Side-chain replacements in a minibinder against the Obg domain of Borreliella afzelii GTPase Obg

The binder covers a surface of the Obg domain formed by strands and adjoining loops, where hydrophobic side chains lie among lysines and arginines. It has 84 residues and meets this surface with its N-terminal loop and helices 1 and 4. All structures and binding outcomes here are computational predictions, not measurements.

Target sequence: YNFKDSVSITVVSGNGGSGCVSFLREKFNAKGGPDGGNGGSGGSVIFKVRENLRTLSFYKNGHVLCAKNGQPGMGFKRSGANGKDLILFVPPNTDIYNENDGTLLCRLENLNDEFVILKGGRGGLGNWNFKTSVRRAPRFAQPGESGNSLNVRLELFLV

Starting binder: GPLTADDVRAIMREVLETGMGMDDEELAEFLAEDEAADEEETPEEAVARYRRFAARVKNPKVRKQMLFMIDAFERQIREDAAAQ

Here is the predicted structure of the unmutated complex.
């Protein structure tokens, strides 16, 4: 392996959406039961080998690439949309390092190899999930779980 | 094998859909043009189409990123042709 192509980027997984705090509004009941739905999950960051790539040159040093956040929950028990995953295509024989400590995180050697480097954050539970048998009207919901950020170095060895 | 138009389209879509400053209207226009493209589009034709689109992008940072990627694709396409 006498030739290397190398690039350093920052990847960010998406935040989960927050759960919703909402209540049913009914004709003869000003304080209906809880109906807040869950937030969607944030998108994950996934590296995937693509057969016909032979370079990392389409990535630029210092670029920050983000998966999408999940959307908040809504009333009527409606869940927020999940954030779209970010798929970063690389050539075969790409090594992925944590740029900050030099640790090898993954070696992608074969066609169709994938690696989820960052999971998206979980969506938060809406207030509907916290109703108890004593007919409570919870006025809270879970926030979404934050995504993560990572500085990575991608290294390609010629075959 | 040589870079295909599907490869070029897949990579460009993923980077632009990250929300790297392209507004929702421009992204929708990009995706609509991409969907309308001829299924027999060559990688050279895809790159040329993206260069024309990049010329219309409002945000200079996004335009520069597209051109950076376009230039990288053109280099690999040229190298593929030379290896024939």
């Amino acid at each position: 392996y006498n030739f290397k192509d190398s690039v350093s980027i920052t990847v960010v997984s998406g935040n989960g959406g927050s759960g919703c705090v909402s209540f049913l509004r009914e004709k003869f009941n000003a304080k209906g039961g809880p109906d807040g739905g869950n937030g969607g999950s944030g998108g994950s960051v996934i590296f995937k080998v693509r057969e016909n790539l032979r370079t990392l040159s389409f990535y630029k040093n210092g670029h920050v690439l983000c998966a999408k956040n999940g959307q908040p929950g809504m009333g009527f028990k409606r869940s927020g949309a999940n954030g779209k995953d970010l798929i970063l295509f690389v050539p075969p024989n790409t090594d992925i390092y944590n740029e900050n400590d030099g640790t090898l995180l993954c070696r992608l050697e074969n066609l169709n190899d994938e690696f989820v480097i960052l999971k998206g954050g979980r969506g938060g539970l809406g207030n509907w999930n916290f109703k108890t048998s004593v007919r409570r009207a919870p006025r809270f919901a879970q926030p979404g779980e934050s995504g993560n950020s990572l500085n990575v170095r991608l290294e390609l060895f010629l075959v | 094998g040589p870079l295909t138009a599907d490869d070029v389209r897949a990579i460009m879509r993923e980077v632009l859909e990250t929300g790297m400053g392209m507004d929702d209207e421009e992204l929708a226009e990009f995706l609509a043009e991409d969907e309308a493209a001829d299924e027999e589009e060559t990688p050279e034709e895809a790159v040329a189409r993206y260069r024309r689109f990049a010329a219309r992008v409002k945000n200079p940072k996004v335009r520069k990123q597209m051109l950076f990627m376009i230039d990288a694709f053109e280099r690999q396409i040229r190298e593929d042709a030379a290896a024939q």

Each mutant is made from, and compared with, the best design so far, called the reference. Replaced residues always belong to the binder, and the residues they contact belong to the target.

1. F73N/D80S alters helix 4, where F73 grazes target F58 and D80 forms a salt bridge with R54. Following these replacements, the target is predicted to be bound far worse than by the reference. The mutant cannot be placed reliably, so its contacts are unknown. Loss of the charge pair may matter, as may loss of an aromatic ring that could support the binder's fold.

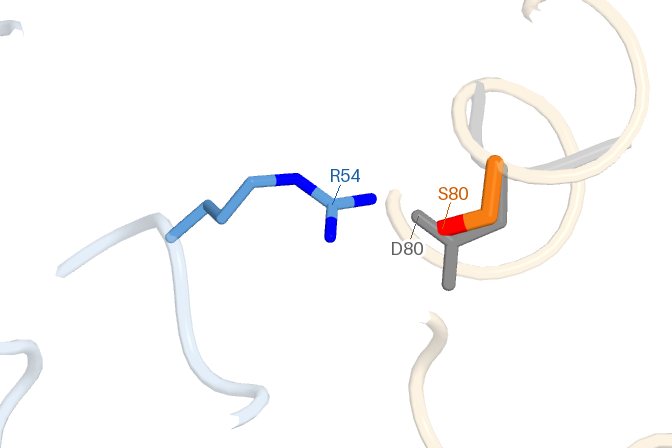
D80S beside target R54, with the mutant laid onto the earlier design's pose, the old side chain gray, the new one orange and target residues blue. In every panel, a dashed line is a polar contact in that particular model; the description keeps to bonds found in a majority of the models.

2. P2T/L3T lies in the N-terminal loop, where the P2 backbone hydrogen-bonds to target N52 and L3 lightly touches N52 and L53. The modelled complex is much less stable. T2 keeps the hydrogen bond, while T3 brushes N52 and R54. These small shifts do not explain the result, although proline's rigidity or leucine's hydrophobic bulk may be missed.

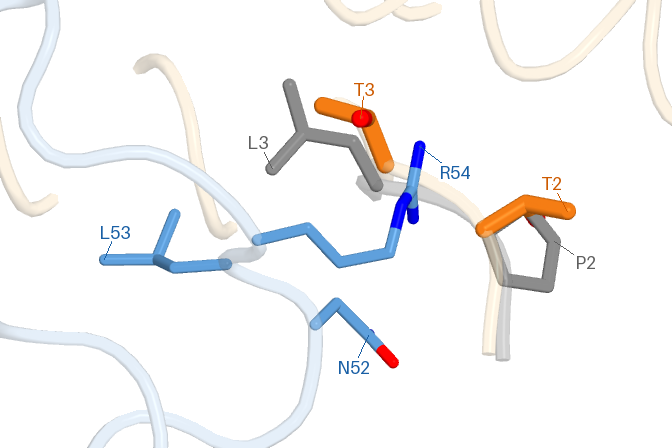
P2T/L3T with target N52, L53 and R54.

3. A10E/E14S/T18G runs along helix 1. A10 rests on target F89, E14 contacts I87 and F89 and hydrogen-bonds to the I87 backbone, and T18 lies against L86. Predicted binding goes up, and this mutant becomes the reference. E10 reaches R50 as well as F89, S14 keeps the bond to I87, and G18 makes a backbone-to-backbone hydrogen bond with C66. Binder L3 also settles onto L53, while binder F68 leaves Y59. Smaller residues at 14 and 18 plausibly let the helix approach the target strands, although no single replacement can be credited.

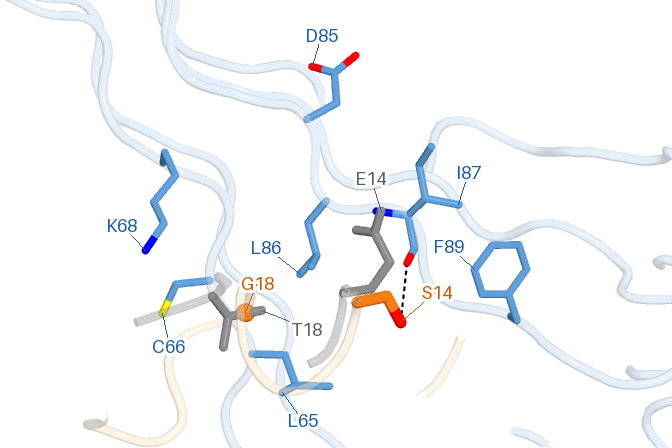
E14S/T18G with target residues including C66, L86, I87 and F89.

4. L3K/A72L changes the loop leucine resting on target L53 and the helix 4 alanine lying against S57 and F58. Set against the reference, this variant is predicted to be a far weaker binder. No dependable arrangement of the complex emerges. Lysine brings charge to a hydrophobic contact, and leucine may not fit where a methyl group sat, so either could be responsible.

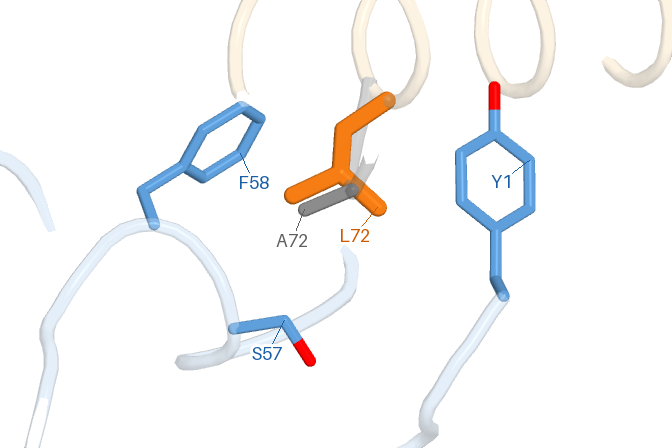
A72L with target Y1, S57 and F58.

5. E17D/A72M is evaluated next. In helix 1, E17 forms a salt bridge with target K84 and a backbone hydrogen bond to K68, while A72 sits against S57 and F58. The result is a much looser predicted binder. D17 keeps only the salt bridge, and M72 retains the alanine's partners. Binder F73 gains contact with F58, but binder I11 and F68 lose it, and L3 leaves L53. The longer methionine may be prying the surfaces apart.

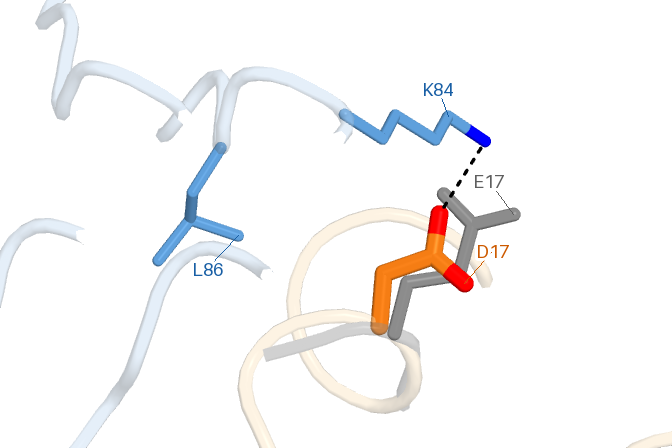
E17D with target K84 and L86.

6. D6E/Q65D replaces a helix 1 aspartate at the fringe of target R50 and a helix 4 glutamine that skims K60 and H63. The target is expected to be bound better, and both replacements are carried forward. E6 remains peripheral, whereas D65 forms a salt bridge with K60. Binder F73 gains contact with F58, and binder M20 loses H63. The new charge pair is the likeliest contributor, though it is not tested alone.

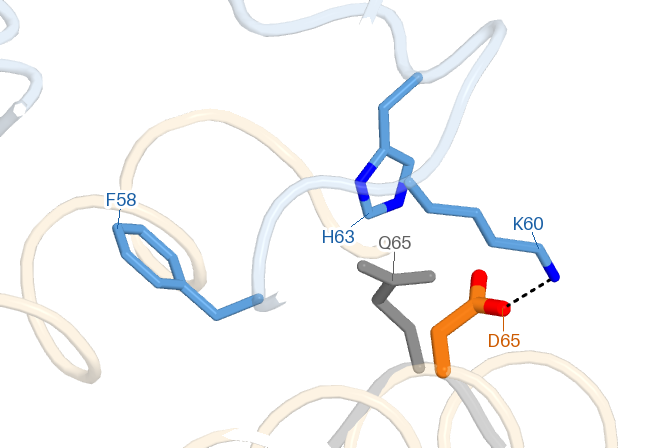
Q65D with target F58, K60 and H63.

7. G1Q/A72M/D80Y involves the terminal glycine, whose backbone hydrogen-bonds to target N52 and R54, the alanine against S57 and F58, and the aspartate paired with R54. The complex is predicted to be far less stable. Q1 loses the hydrogen bonds, Y80 finds no lasting partner, and M72 extends to target Y1. As in mutant 5, binder L3 leaves L53, and binder I11 and F68 leave F58. This recurrence suggests crowding by M72, probably compounded by the lost polar contacts.

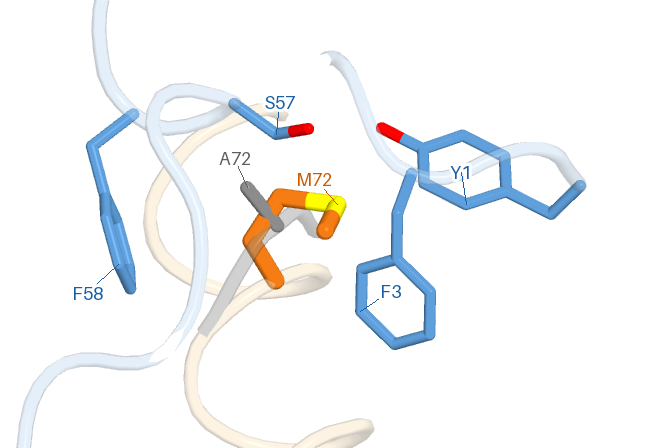
A72M with target Y1, F3, S57 and F58.

8. T4Y/D7N alters a loop threonine just within reach of target N52 and a helix 1 aspartate that lies against R50, forms a salt bridge with it and hydrogen-bonds to N52. With these replacements, computed binding goes down. N7 only grazes its former partners, and binder L3 loses L53. Y4 gains contact with N52, binder V15 with Y59 and binder D65 with H63. Since asparagine is close to aspartate in size, the missing charge is a likely cause.

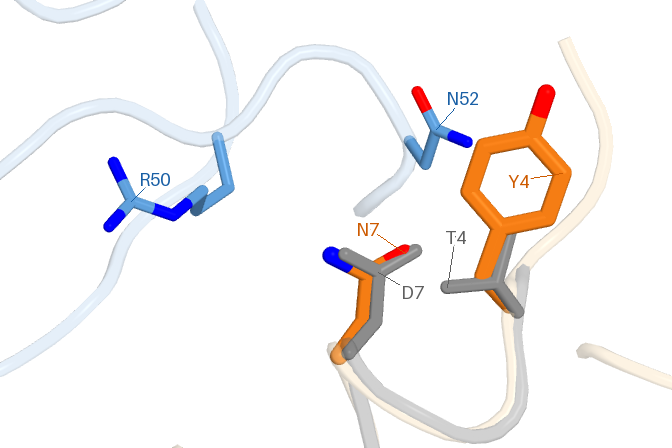
T4Y/D7N with target R50 and N52.

9. E17M/D80N replaces the acids that form salt bridges with target K84 and R54, respectively. The variant is a weaker predicted binder than the reference. M17 lies loosely near C66, K68, K84 and L86, N80 scarcely reaches R54, and binder F73 loses F58. Neutral side chains appear to be poor substitutes opposite these basic residues, although the cost cannot be divided between the sites.

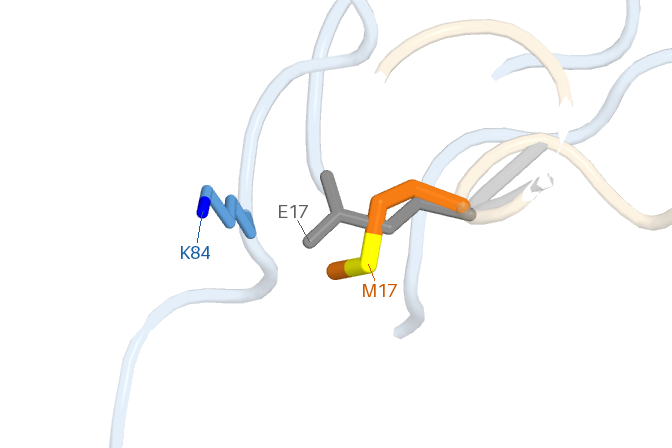
E17M with target K84.

10. E17D/F68E shortens the acid paired with target K84 and replaces a helix 4 phenylalanine that rests on F58 and K60. The resulting binder is predicted to be tighter and becomes the reference. D17 keeps the salt bridge, while E68 only brushes K60. The contacts do not readily explain the gain, though added negative charge may suit this basic surface. Because E17D is tolerated here, A72M becomes the more probable liability in mutant 5.

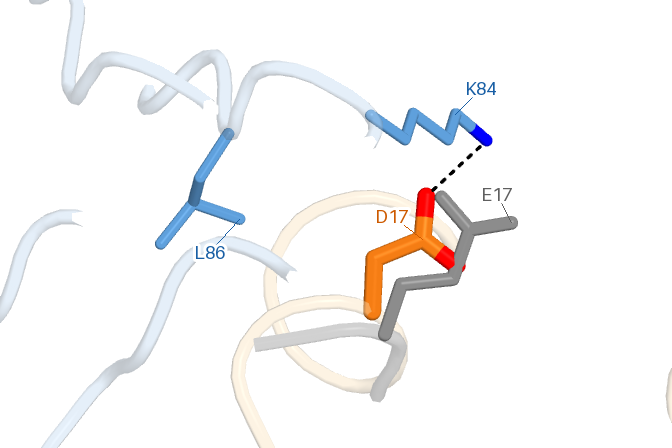
E17D with target K84 and L86.

11. P2T/D7Y changes the proline whose backbone bonds to target N52 and the aspartate that engages both R50 and N52. The target is predicted to be bound much worse. T2 keeps its bond, but Y7 lies against R50 and N52 without the salt bridge or hydrogen bond, and binder L3 leaves L53. New contacts elsewhere, including a salt bridge from binder E68 to K60, do not compensate. Losing the acid at 7 probably hurts, but P2T also appears in mutant 2 and may share responsibility.

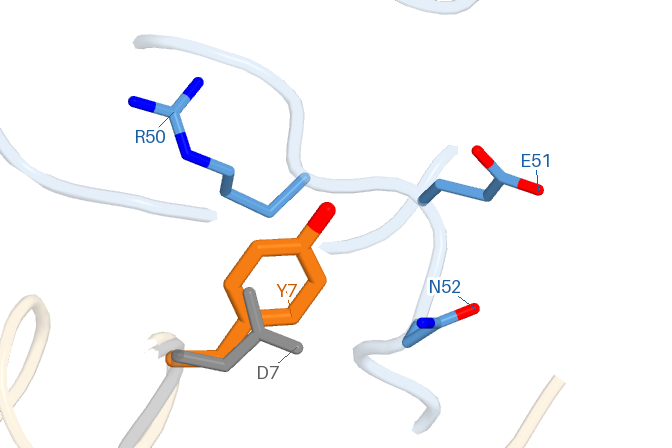
D7Y with target R50, E51 and N52.

12. E6K/A72I reverses a charge at the edge of target R50 and enlarges the alanine facing S57 and F58. The computed stability of the complex falls sharply. K6 stays peripheral and I72 keeps the same neighbors, but binder Q76 loses its hydrogen bond to the R54 backbone and L3 loses L53. Binder E10 gains F89, and binder E68 pairs with K60. Crowding at 72 again fits the result, and lysine near R50 may add repulsion.

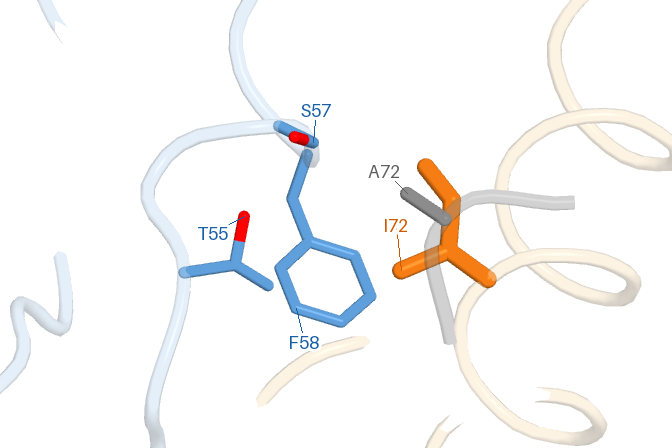
A72I with target T55, S57 and F58.

13. D7L/V15M/M69Y replaces the acid bound to target R50 and N52, a helix 1 valine loosely bordering F58, Y59, H63 and L65, and a helix 4 methionine resting on F58. Predicted binding drops steeply. L7 contacts R50, N52 and L53 but makes no polar bonds, M15 reaches Y59 and L88, and Y69 hydrogen-bonds to the F58 backbone. Binder D17 also engages K68. However, binder L3, E10 and I11 lose L53, R50 and F58, respectively. The added bulk apparently cannot offset the missing charge at 7 and may itself displace useful contacts.

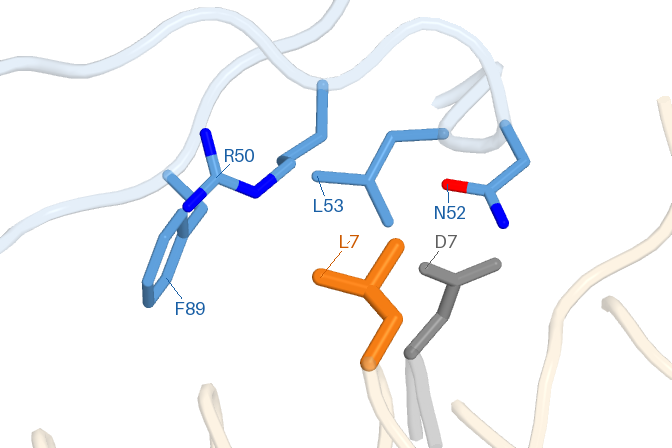
D7L with target R50, N52, L53 and F89.

14. I11F/S14L/V15A alters the middle of helix 1. I11 nestles among target L53, F58 and F89, S14 touches F89 and hydrogen-bonds to the I87 backbone, and V15 lies loosely beside F58 and Y59. This variant is modelled as a far weaker binder, and its position on the target is unresolved. Phenylalanine may overfill the hydrophobic site, leucine cannot donate serine's side-chain hydrogen bond, and alanine may leave a gap. These effects cannot be separated.

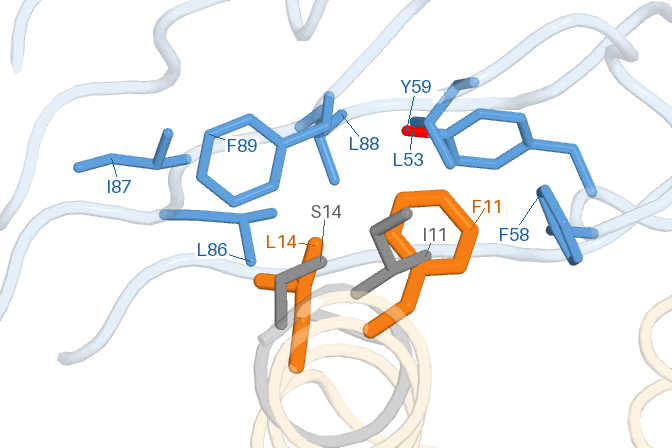
I11F/S14L with target residues including L53, F58, I87 and F89.

15. E10Q/F73W/R78I changes a glutamate now in a salt bridge with target R50, the phenylalanine against F58, and a helix 4 arginine with no persistent target contact. The mutant is expected to bind much more loosely. Q10 contacts R50 and F89 without the salt bridge, W73 stays on F58, and I78 remains clear of the target. The lost charge pair may contribute, but so little else changes that the contacts do not account for the size of the drop.

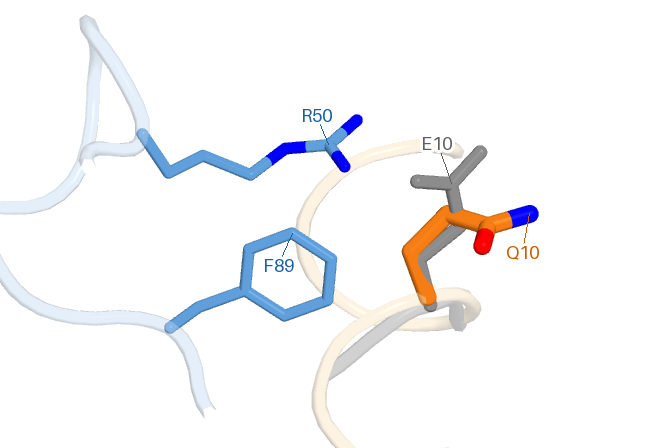
E10Q with target R50 and F89.

16. F73H/Q76R alters the ring against target F58 and a helix 4 glutamine that rests on R54 and hydrogen-bonds to the backbones of N52 and R54. The target is predicted to be bound far worse. H73 still meets F58. R76 keeps the bond to N52 but loses that to R54, and brings its positive charge close to that arginine. Despite some gains elsewhere, binder L3, I11 and G19 lose their contacts with L53, F89 and H63, respectively. Repulsion is a plausible cause, and the more polar ring at 73 may also contribute.

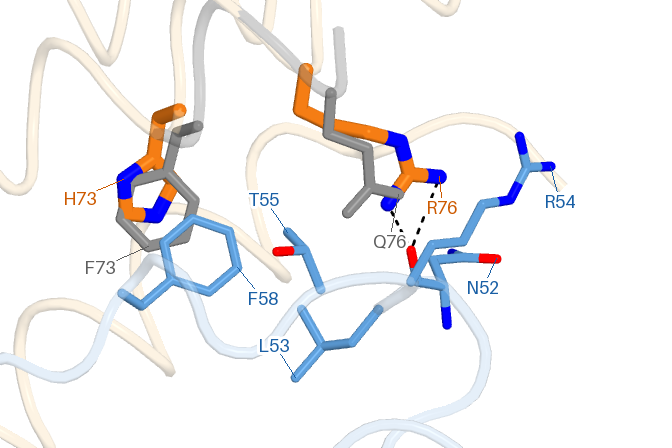
F73H/Q76R with target residues including N52, R54 and F58.

The best design overall is mutant 10, which carries D6E/A10E/E14S/E17D/T18G/Q65D/F68E relative to the start. It is predicted to bind far better than the starting design, and its interface is modelled with confidence.

Final binder: GPLTAEDVREIMRSVLDGGMGMDDEELAEFLAEDEAADEEETPEEAVARYRRFAARVKNPKVRKDMLEMIDAFERQIREDAAAQ

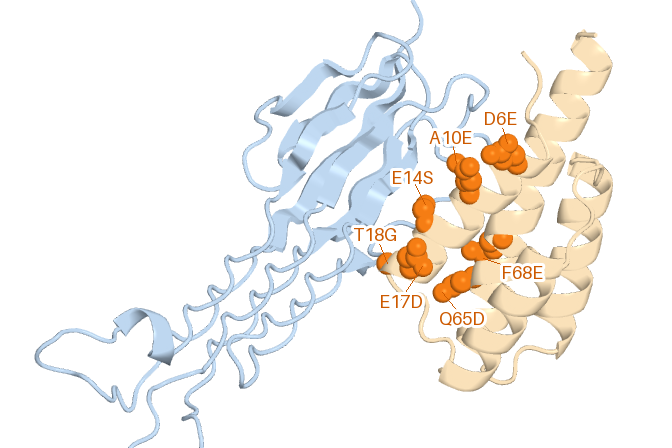
The final complex, with the target pale blue, the binder pale orange and side chains that differ from the start as orange spheres.

The predictions favor a closely fitted hydrophobic center bordered by acids. Binder L3 and I11 cover target L53, with I11 also reaching F58 and F89, while binder M69, A72 and F73 meet F58. Around them, carboxylates at binder positions 7 and 10 pair with target R50, and those at 17, 65 and 80 with K84, K60 and R54, respectively. Serine at 14 and glycine at 18 suit the approach to the target backbone at I87 and C66, and glutamine at 76 bonds to the backbone at N52 and R54. Position 68 does not need an aromatic ring.

Because replacements were always combined, the cautions for individual positions are inferences. The predictions disfavor enlarging A72, neutralizing the paired acids, placing a positive charge near target R54, and replacing binder P2, L3 or F73 with the residues tried here.